The target is a DUF861 domain-containing protein.

Target sequence: MKVVKEAIKSEKPSMGVPDTKAFLVDTLTSANPEKTITSGFFRMEKSKPLSYTYTYDEMKIIVEGEIWITDETERTVKGIPGDVFYFEKGSEITFDSPDYGIGFFVGLRKVGEA

Starting minibinder sequence: RGPYELTAEERRERAGLARERLRLARRAGNEDAILYARVALKAIRREQGYQIHSQMRNLERAIAAQ

In silico complex, binder last:
Amino acid sequence: MKVVKEAIKSEKPSMGVPDTKAFLVDTLTSANPEKTITSGFFRMEKSKPLSYTYTYDEMKIIVEGEIWITDETERTVKGIPGDVFYFEKGSEITFDSPDYGIGFFVGLRKVGEA
Amino acid sequence: RGPYELTAEERRERAGLARERLRLARRAGNEDAILYARVALKAIRREQGYQIHSQMRNLERAIAAQ
């Protein structure tokens, strides 16, 4: 068993997107190289929305604030704490927030593959 | 690890490389590399520094493995 205490408070590097306040940190990763899952936290602040294309499968739960999530069908869902999202490999997603939001994710990928 | 910022010239260089890798991946039927190259090109058009870096690295790894 591995634990990162208070991992939600981990420093989250900027994703380096001009005018977009999006931040991501990986926290834990599994040992099996054929079935690698990586957890982490995503923070979105009010800014120009983040457009993102998944190259892996991911589950995300909103844990603080709100994240507005739009898929390729142009459907937008207001994600609030407790809401769980599933993003398939190849999905085109837009992340937004009117203030800020934090999600915990687990993706089928190695550290740094996002 | 500083910001993932790239100049316009650096983005053009990455785009050229990604297109060349996409051609190679298509010839080989390498579906993962095809996806990485397409996403890298999209990230370049959007100036998404983090995803340019991550997907170009994923692309090179996938090409090296074929």
């Amino acid at each position: 068993m591995k634990v990162v205490k208070e991992a939600i408070k981990s420093e989250k590097p900027s994703m380096g997107v001009p005018d977009t306040k999006a931040f991501l940190v990986d926290t834990l990763t599994s040992a099996n190289p054929e079935k690698t899952i990586t957890s982490g936290f995503f923070r979105m602040e009010k800014s120009k929305p983040l457009s993102y294309t998944y190259t892996y499968d991911e589950m995300k739960i909103i844990v603080e604030g709100e994240i507005w999530i739009t898929d390729e069908t142009e459907r937008t869902v207001k994600g609030i704490p407790g809401d769980v999202f599933y993003f398939e490999k190849g999905s085109e997603i837009t992340f937004d927030s009117p203030d800020y939001g934090i999600g915990f994710f687990v993706g089928l990928r190695k550290v740094g593959e996002a | 690890r500083g910001p993932y910022e790239l100049t316009a010239e650096e983005r053009r260089e990455r785009a050229g490389l990604a297109r060349e890798r996409l051609r190679l991946a298509r010839r080989a039927g390498n579906e993962d590399a095809i996806l990485y190259a397409r996403v890298a090109l999209k990230a370049i058009r959007r100036e998404q520094g983090y995803q340019i870096h991550s997907q170009m690295r994923n692309l090179e790894r996938a090409i090296a493995a074929q």

Nothing was measured in a lab, so every structure and outcome here is a computed prediction.

Round 1 made the changes R14Y and E47G in the binder, and the variant came out about level with the starting design in the prediction. Position 14, in the first helix, had no lasting contact with the target as either arginine or tyrosine. Glu47, in the loop between the second and third helices, had rested against the target's Pro18, which glycine only grazed. That contact seemed to matter little, and the starting sequence remained the working design.

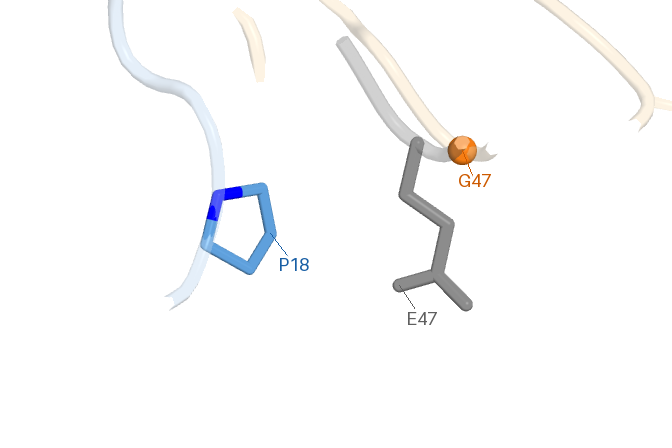
E47G is shown beside the target's Pro18, with the old side chain in gray, the new one in orange and the target in blue. These views use one predicted model apiece and draw its polar contacts as dashes; the text goes by what most predictions agree on, which may be fewer bonds.

Round 2 paired K42Y with Q55N and fell far behind. Lys42, in the binder's second helix, had formed a salt bridge with the target's Glu92. Gln55, in the third helix, had hydrogen-bonded to the target's Thr55 and Glu113 backbone. Tyrosine lacks the positive charge and asparagine has a shorter reach, so either could have hurt, but the variant could not be placed reliably on the target.

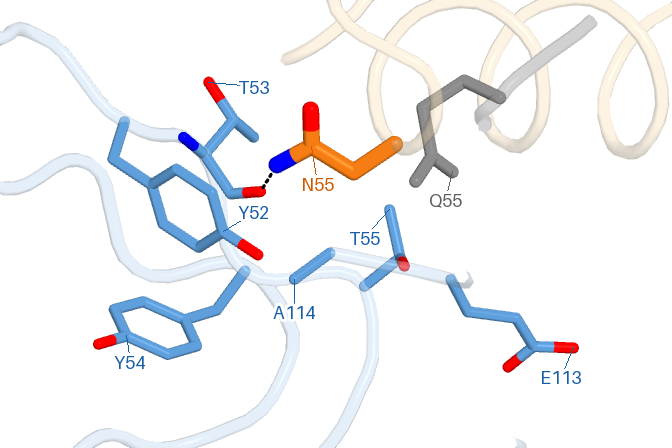
Q55N is shown with the target's Tyr52 to Thr55, Glu113 and Ala114.

In round 3, R46H, Q48D and Q51G together came out far behind. The binder's Arg46 had paired with the target's Glu92, while its Gln48 and Gln51 had hydrogen-bonded to the backbone of a target strand at Ser51 and Thr53, respectively. No dependable arrangement emerged for the variant. Disturbing both the charge pair and the hold on that strand probably cost too much, though the three effects could not be separated.

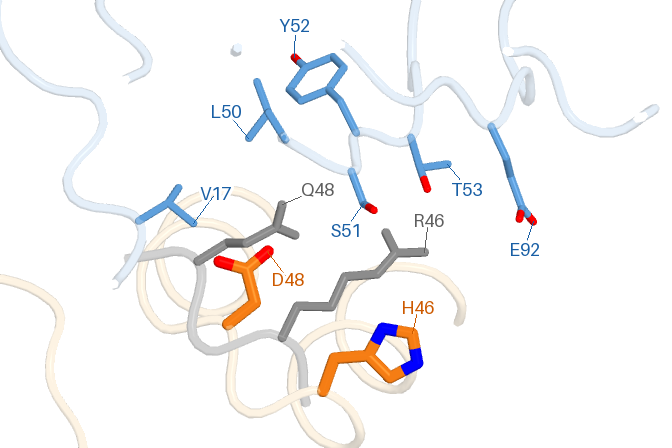
Q48D and R46H appear with the target's Val17, Leu50 to Thr53 and Glu92.

Round 4 tried L35F, R46V and Y50Q, which the prediction put far behind the working design. The binder's Leu35 had lain against the target's Thr55 and Lys89. Its Tyr50 had packed against the target's Met15 and Ala114 and shared a backbone hydrogen bond with Met15. The new contacts were uncertain, but valine cannot replace arginine's salt bridge, and glutamine lacks tyrosine's broad aromatic face.

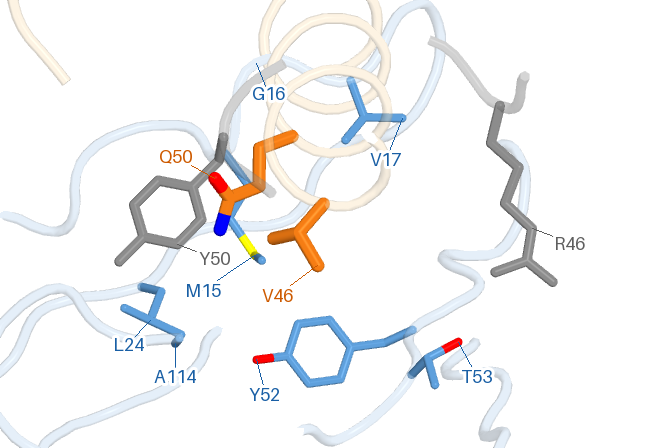
Y50Q and R46V are overlaid on the earlier pose, near target residues including Met15, Leu24, Tyr52 and Ala114.

D32T, R46L and Y50K followed in round 5 and also finished far behind, with no settled position on the target. The first two changes removed the charges that had paired with the target's Lys89 and Glu92. The third put a charged group where a ring had met the target's nonpolar Met15. Any of these could have contributed.

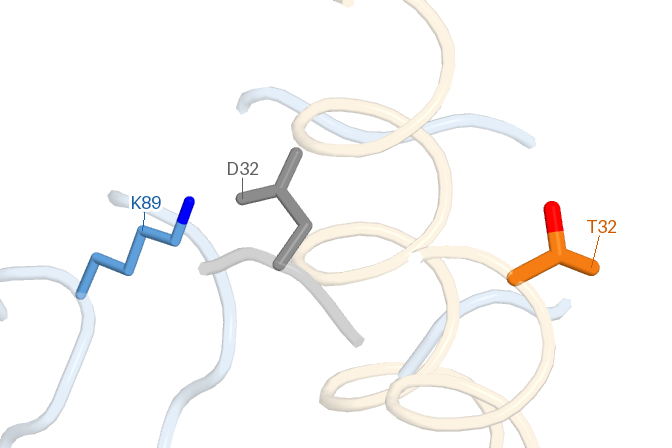
D32T is overlaid on the earlier pose beside the target's Lys89.

Round 6 combined L35S, R46K and Q48I, and the variant trailed by a wide margin. Lysine kept the positive charge at binder position 46, but serine offered less packing surface than leucine, and isoleucine's side chain could not repeat Gln48's hydrogen bond to the target's Ser51 backbone. With three changes and no trustworthy model of the complex, whether lysine could stand in for arginine remained open.

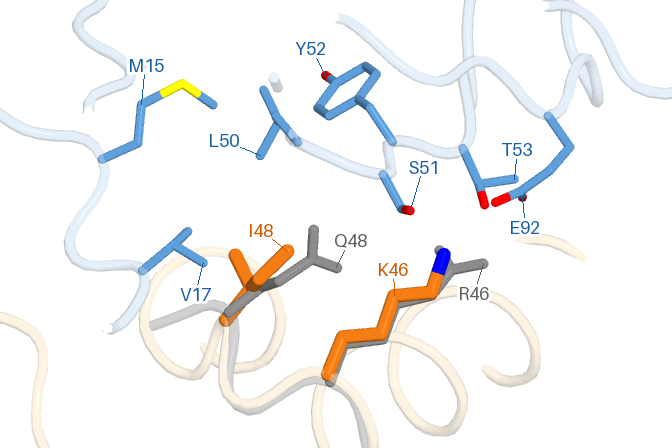
R46K and Q48I are laid onto the earlier pose, with target residues including Val17, Ser51 and Glu92.

With G49D and N58Q, round 7 landed far behind. The binder's Gly49, at the start of the third helix, had made a backbone-to-backbone hydrogen bond with the target's Gly16. Chains that approach so closely may leave little room for aspartate. Lengthening the binder's Asn58 could also have upset its hydrogen bond to the target's Glu113 backbone, and the modelled complex was too uncertain to distinguish these ideas.

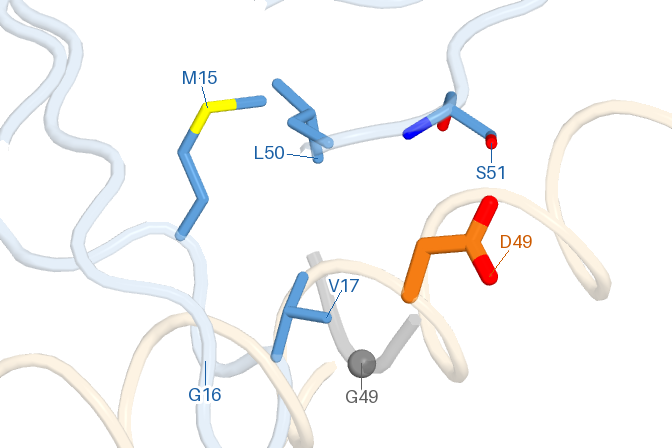
G49D is laid onto the earlier pose near the target's Met15 to Val17, Leu50 and Ser51.

Round 8 introduced L35E and Y50N and came out far behind in the prediction. Both replaced a packing side chain with a more polar one, the first beside the target's Thr55 and Lys89 and the second beside its Met15 and Ala114. Lost nonpolar contact was a plausible cause, although the variant had no reliable placement to inspect.

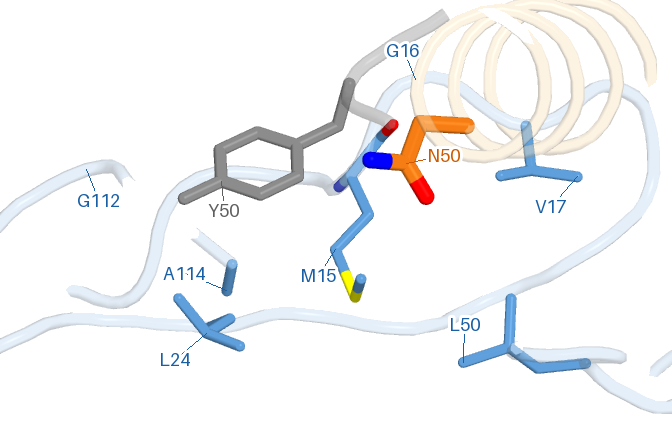
Y50N is superimposed on the earlier pose among target residues including Met15, Leu24 and Ala114.

Round 9, with E47D and Q55R, came out behind. Aspartate shortened the side chain next to the target's Pro18, and arginine put a longer, charged group where glutamine had bonded to the target's Thr55 and Glu113. Where the new side chains lay was unclear, and neither could be singled out.

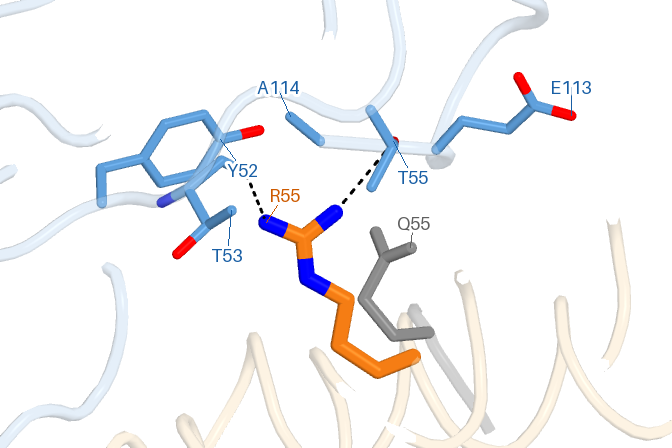
Q55R appears with the target's Tyr52, Thr53, Thr55, Glu113 and Ala114.

Round 10 tested N58D alone, and it dropped far behind. The binder's Asn58 had leaned on the target's Glu113 and hydrogen-bonded to its backbone. Aspartate is nearly the same shape, but its side chain is negative and cannot donate a hydrogen bond. Repulsion from Glu113 or loss of that bond could explain the result, though no convincing complex was predicted.

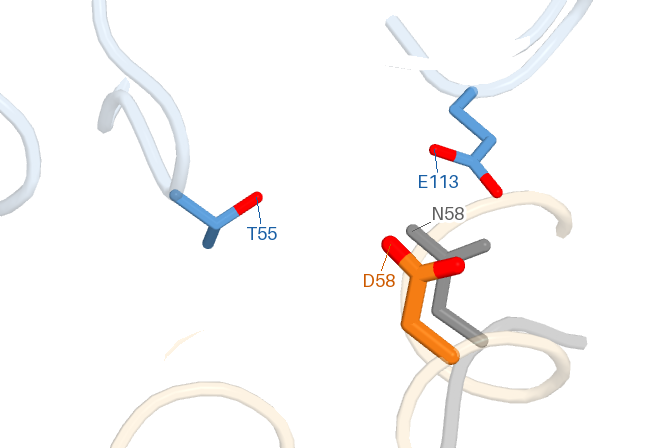
N58D is shown near the target's Thr55 and Glu113.

Round 11 tested E47K alone, and it came out ahead. Lysine rested against the target's Pro18 just as glutamate had, so the contacts did not explain the gain. Reversing the charge may have suited the wider electrostatic surroundings while preserving a long side chain for packing. E47K was carried into the working design.

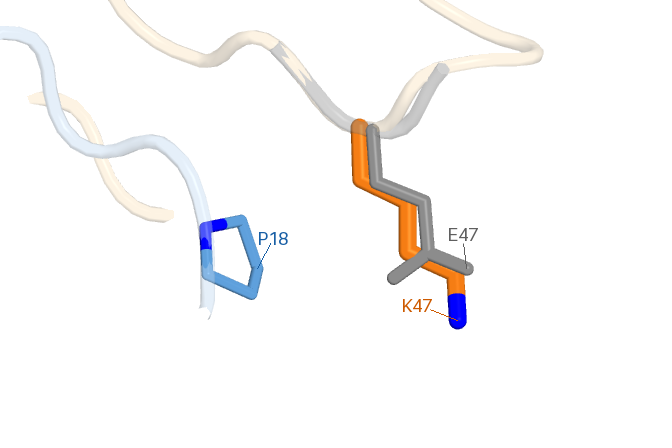
E47K is shown next to the target's Pro18.

In round 12, Y36G, Q48M and Y50K left the variant far behind the new working design. The binder's Tyr36 had packed against the target's Thr55, and its Tyr50 against the target's Met15, Leu24 and Ala114. Both rings were removed, along with the Gln48 amide beside the target's Ser51. The variant found no clear position, and the loss could not be assigned to one change.

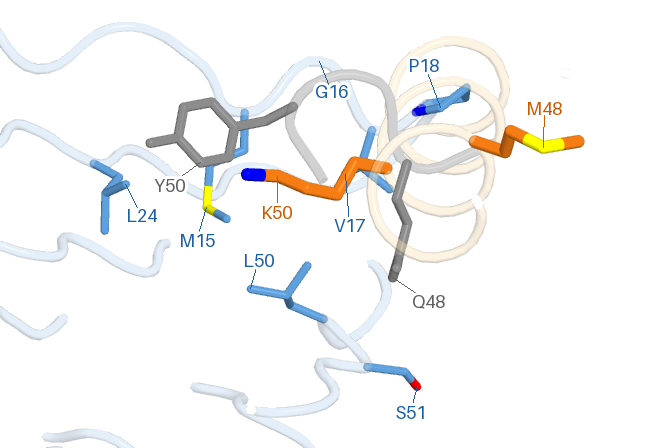
Y50K and Q48M are superimposed on the earlier pose near target residues including Met15, Val17, Leu24 and Ser51.

Round 13 made Q55R by itself and finished far behind in the prediction. Arginine kept glutamine's packing against the target's Thr55 and its bonds to the Glu113 and Ala114 backbone, but hydrogen-bonded to the target's Tyr52 in place of Thr55. Elsewhere, the binder's Gln51 gained a bond to the target's Ser51 backbone, while its Asn58 lost the bond to Glu113. The larger side chain may have shifted its neighbours, but these exchanges did not readily explain so large a drop.

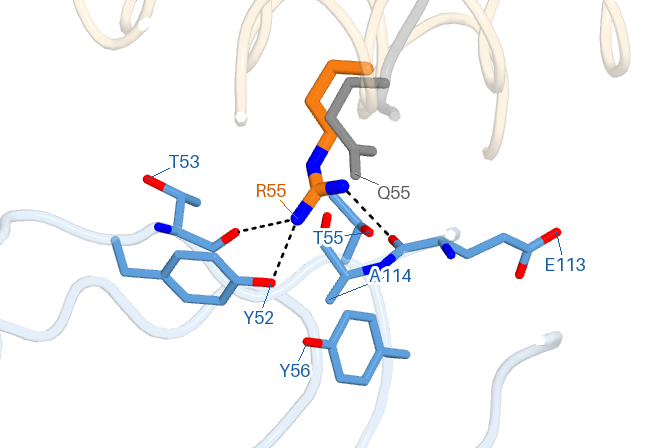
Q55R is shown among the target's Tyr52, Thr53, Thr55, Tyr56, Glu113 and Ala114.

Round 14 combined R14L, Q48N and Q55R, and the prediction put it far ahead. The binder's Leu14 made no steady target contact. Its Asn48 stayed against the target's Val17 but gave up the bond to Ser51, and its Arg55 kept only the bonds to the target's Glu113 and Ala114 backbone. The binder's Arg46 gained a hydrogen bond to the target's Thr53, while its Asp32 lost the salt bridge to Lys89 and its Asn58 largely let go of Glu113.

Since Q55R alone had done so poorly, R14L, Q48N or both made the difference. One possibility is that the shorter loop residue let the helices settle in a way that accommodated arginine. All three changes joined the working design.

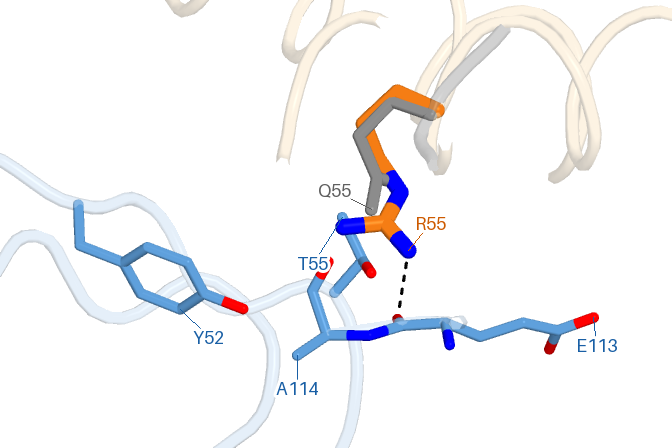
Q55R appears beside the target's Tyr52, Thr55, Glu113 and Ala114.

Round 15 applied N58D to this design, and it fell far behind. The binder's Asn58 had only brushed the target's Glu113, but aspartate placed a negative charge close to that glutamate. Repulsion was the likely cost. It apparently outweighed the return of the binder's Asp32 salt bridge and new hydrogen bonds from its Ser54 and Arg55 to the target's Gly112 backbone and Thr55, respectively.

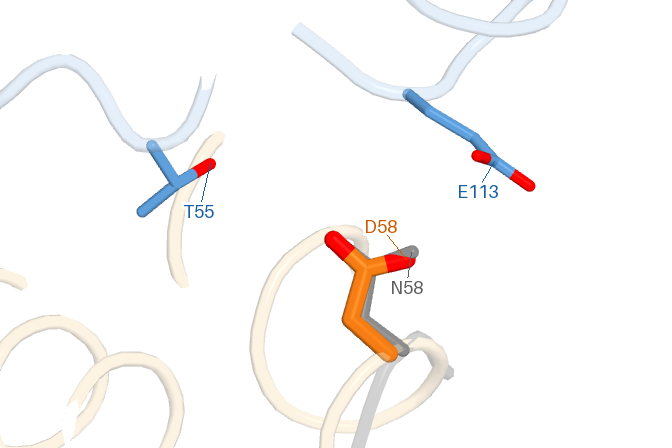
N58D appears with the target's Thr55 and Glu113.

Round 16 made Q51E together with N58D and came out ahead. The binder's Glu51, like glutamine before it, packed against the target's Tyr52 and hydrogen-bonded to the Thr53 backbone. Its Asp58 now lightly touched the target's Thr55, with no close approach to Glu113. The binder's Pro3, Tyr4 and Arg46 gained packing against the target's Pro13, Ala114 and Tyr52, respectively, while its Tyr50 lost contact with Ala114 and its Ser54 with Glu113 and Ala114.

Only Q51E distinguished this variant from the previous one, so it accounted for the recovery when Asp58 was present, perhaps through a shift that eased the repulsion. Both changes were kept in the working design.

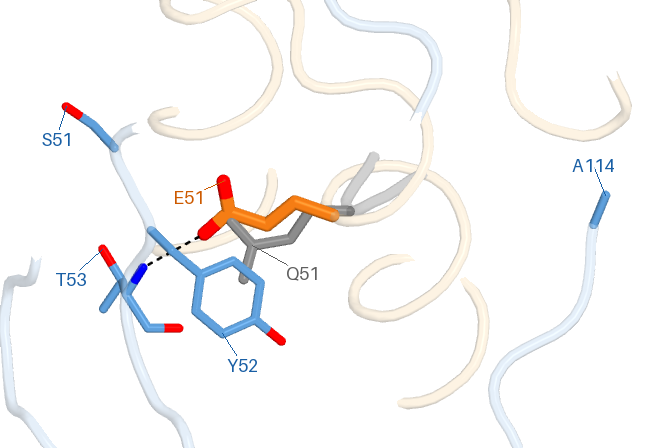
Q51E is shown with the target's Ser51, Tyr52, Thr53 and Ala114.

In round 17, the single change Y50N ended far behind. The binder's Tyr50 had packed against the target's Met15, Leu24 and Tyr52 and hydrogen-bonded to Arg109, besides pairing with the Met15 backbone. Asparagine could in principle keep the backbone bond, yet the variant could not be placed with confidence. This pointed to the large aromatic side chain itself, in keeping with every earlier round that had replaced it.

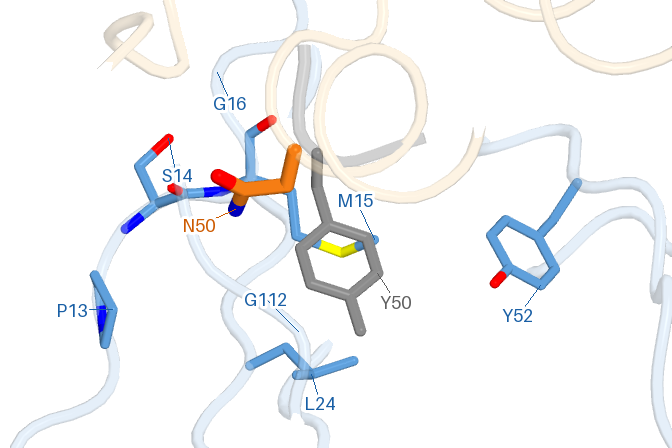
Y50N is overlaid on the earlier pose among target residues including Met15, Leu24 and Tyr52.

Round 18 brought together K42Y, E51Q and R57E and came out far behind in the prediction. K42Y removed the charge paired with the target's Glu92, and E51Q restored the binder's Gln51 and Asp58 combination from round 15. R57E put an acid where arginine had lain against the target's Glu113 and bonded to the Val111 backbone. Each was a plausible liability, but the new contacts were too uncertain to divide the blame.

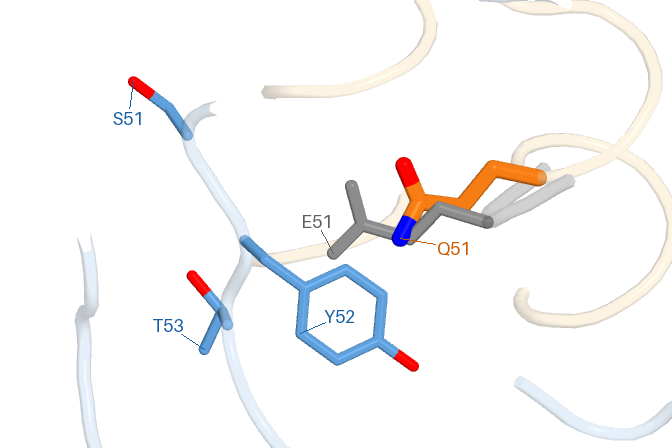
E51Q is shown beside the target's Ser51, Tyr52 and Thr53.

The best design overall was the working design from round 16, which carried R14L, E47K, Q48N, Q51E, Q55R and N58D. It came out far ahead of the start, with a confidently predicted interface.

Final sequence: RGPYELTAEERRELAGLARERLRLARRAGNEDAILYARVALKAIRRKNGYEIHSRMRDLERAIAAQ

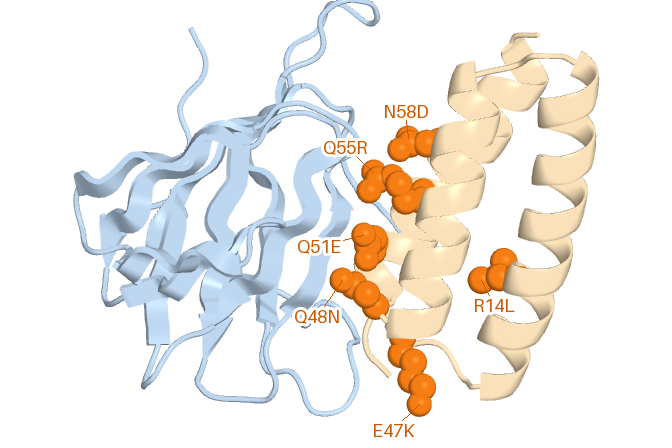
The whole final complex is shown with the target in pale blue, the binder in pale orange and the side chains that differ from the start as orange spheres.

Against this target, the predictions favored a binder whose third helix began with Gly49 and Tyr50, pairing backbone to backbone with the target's Gly16 and Met15 and setting an aromatic ring against Met15, Leu24 and Tyr52. The case for tyrosine was the more direct, since it was replaced on its own. On the binder's second helix, they favored positive Lys42 and Arg46 facing the target's Glu92, with Leu35, Tyr36 and Val39 supplying packing surface around the target's Thr55. That support came from combined changes, and Val39 was never varied.

In the binder's loop, the favored design set Lys47 against the target's Pro18 and Asn48 against its Val17. Further along, the binder's Glu51 held the target's strand at Tyr52 and Thr53, its Arg55 hydrogen-bonded to Tyr52 and Thr55, and its Arg57 lay against Glu113. Some choices depended on their company: Arg55 came out ahead only alongside Leu14 and Asn48, and Asp58 only alongside Glu51, so these are best carried over as sets. The predictions argued against losing the ring at binder position 50 or placing a negative charge close to the target's Glu113 and, less directly, against crowding position 49 or removing the positive charges that face the target's Glu92.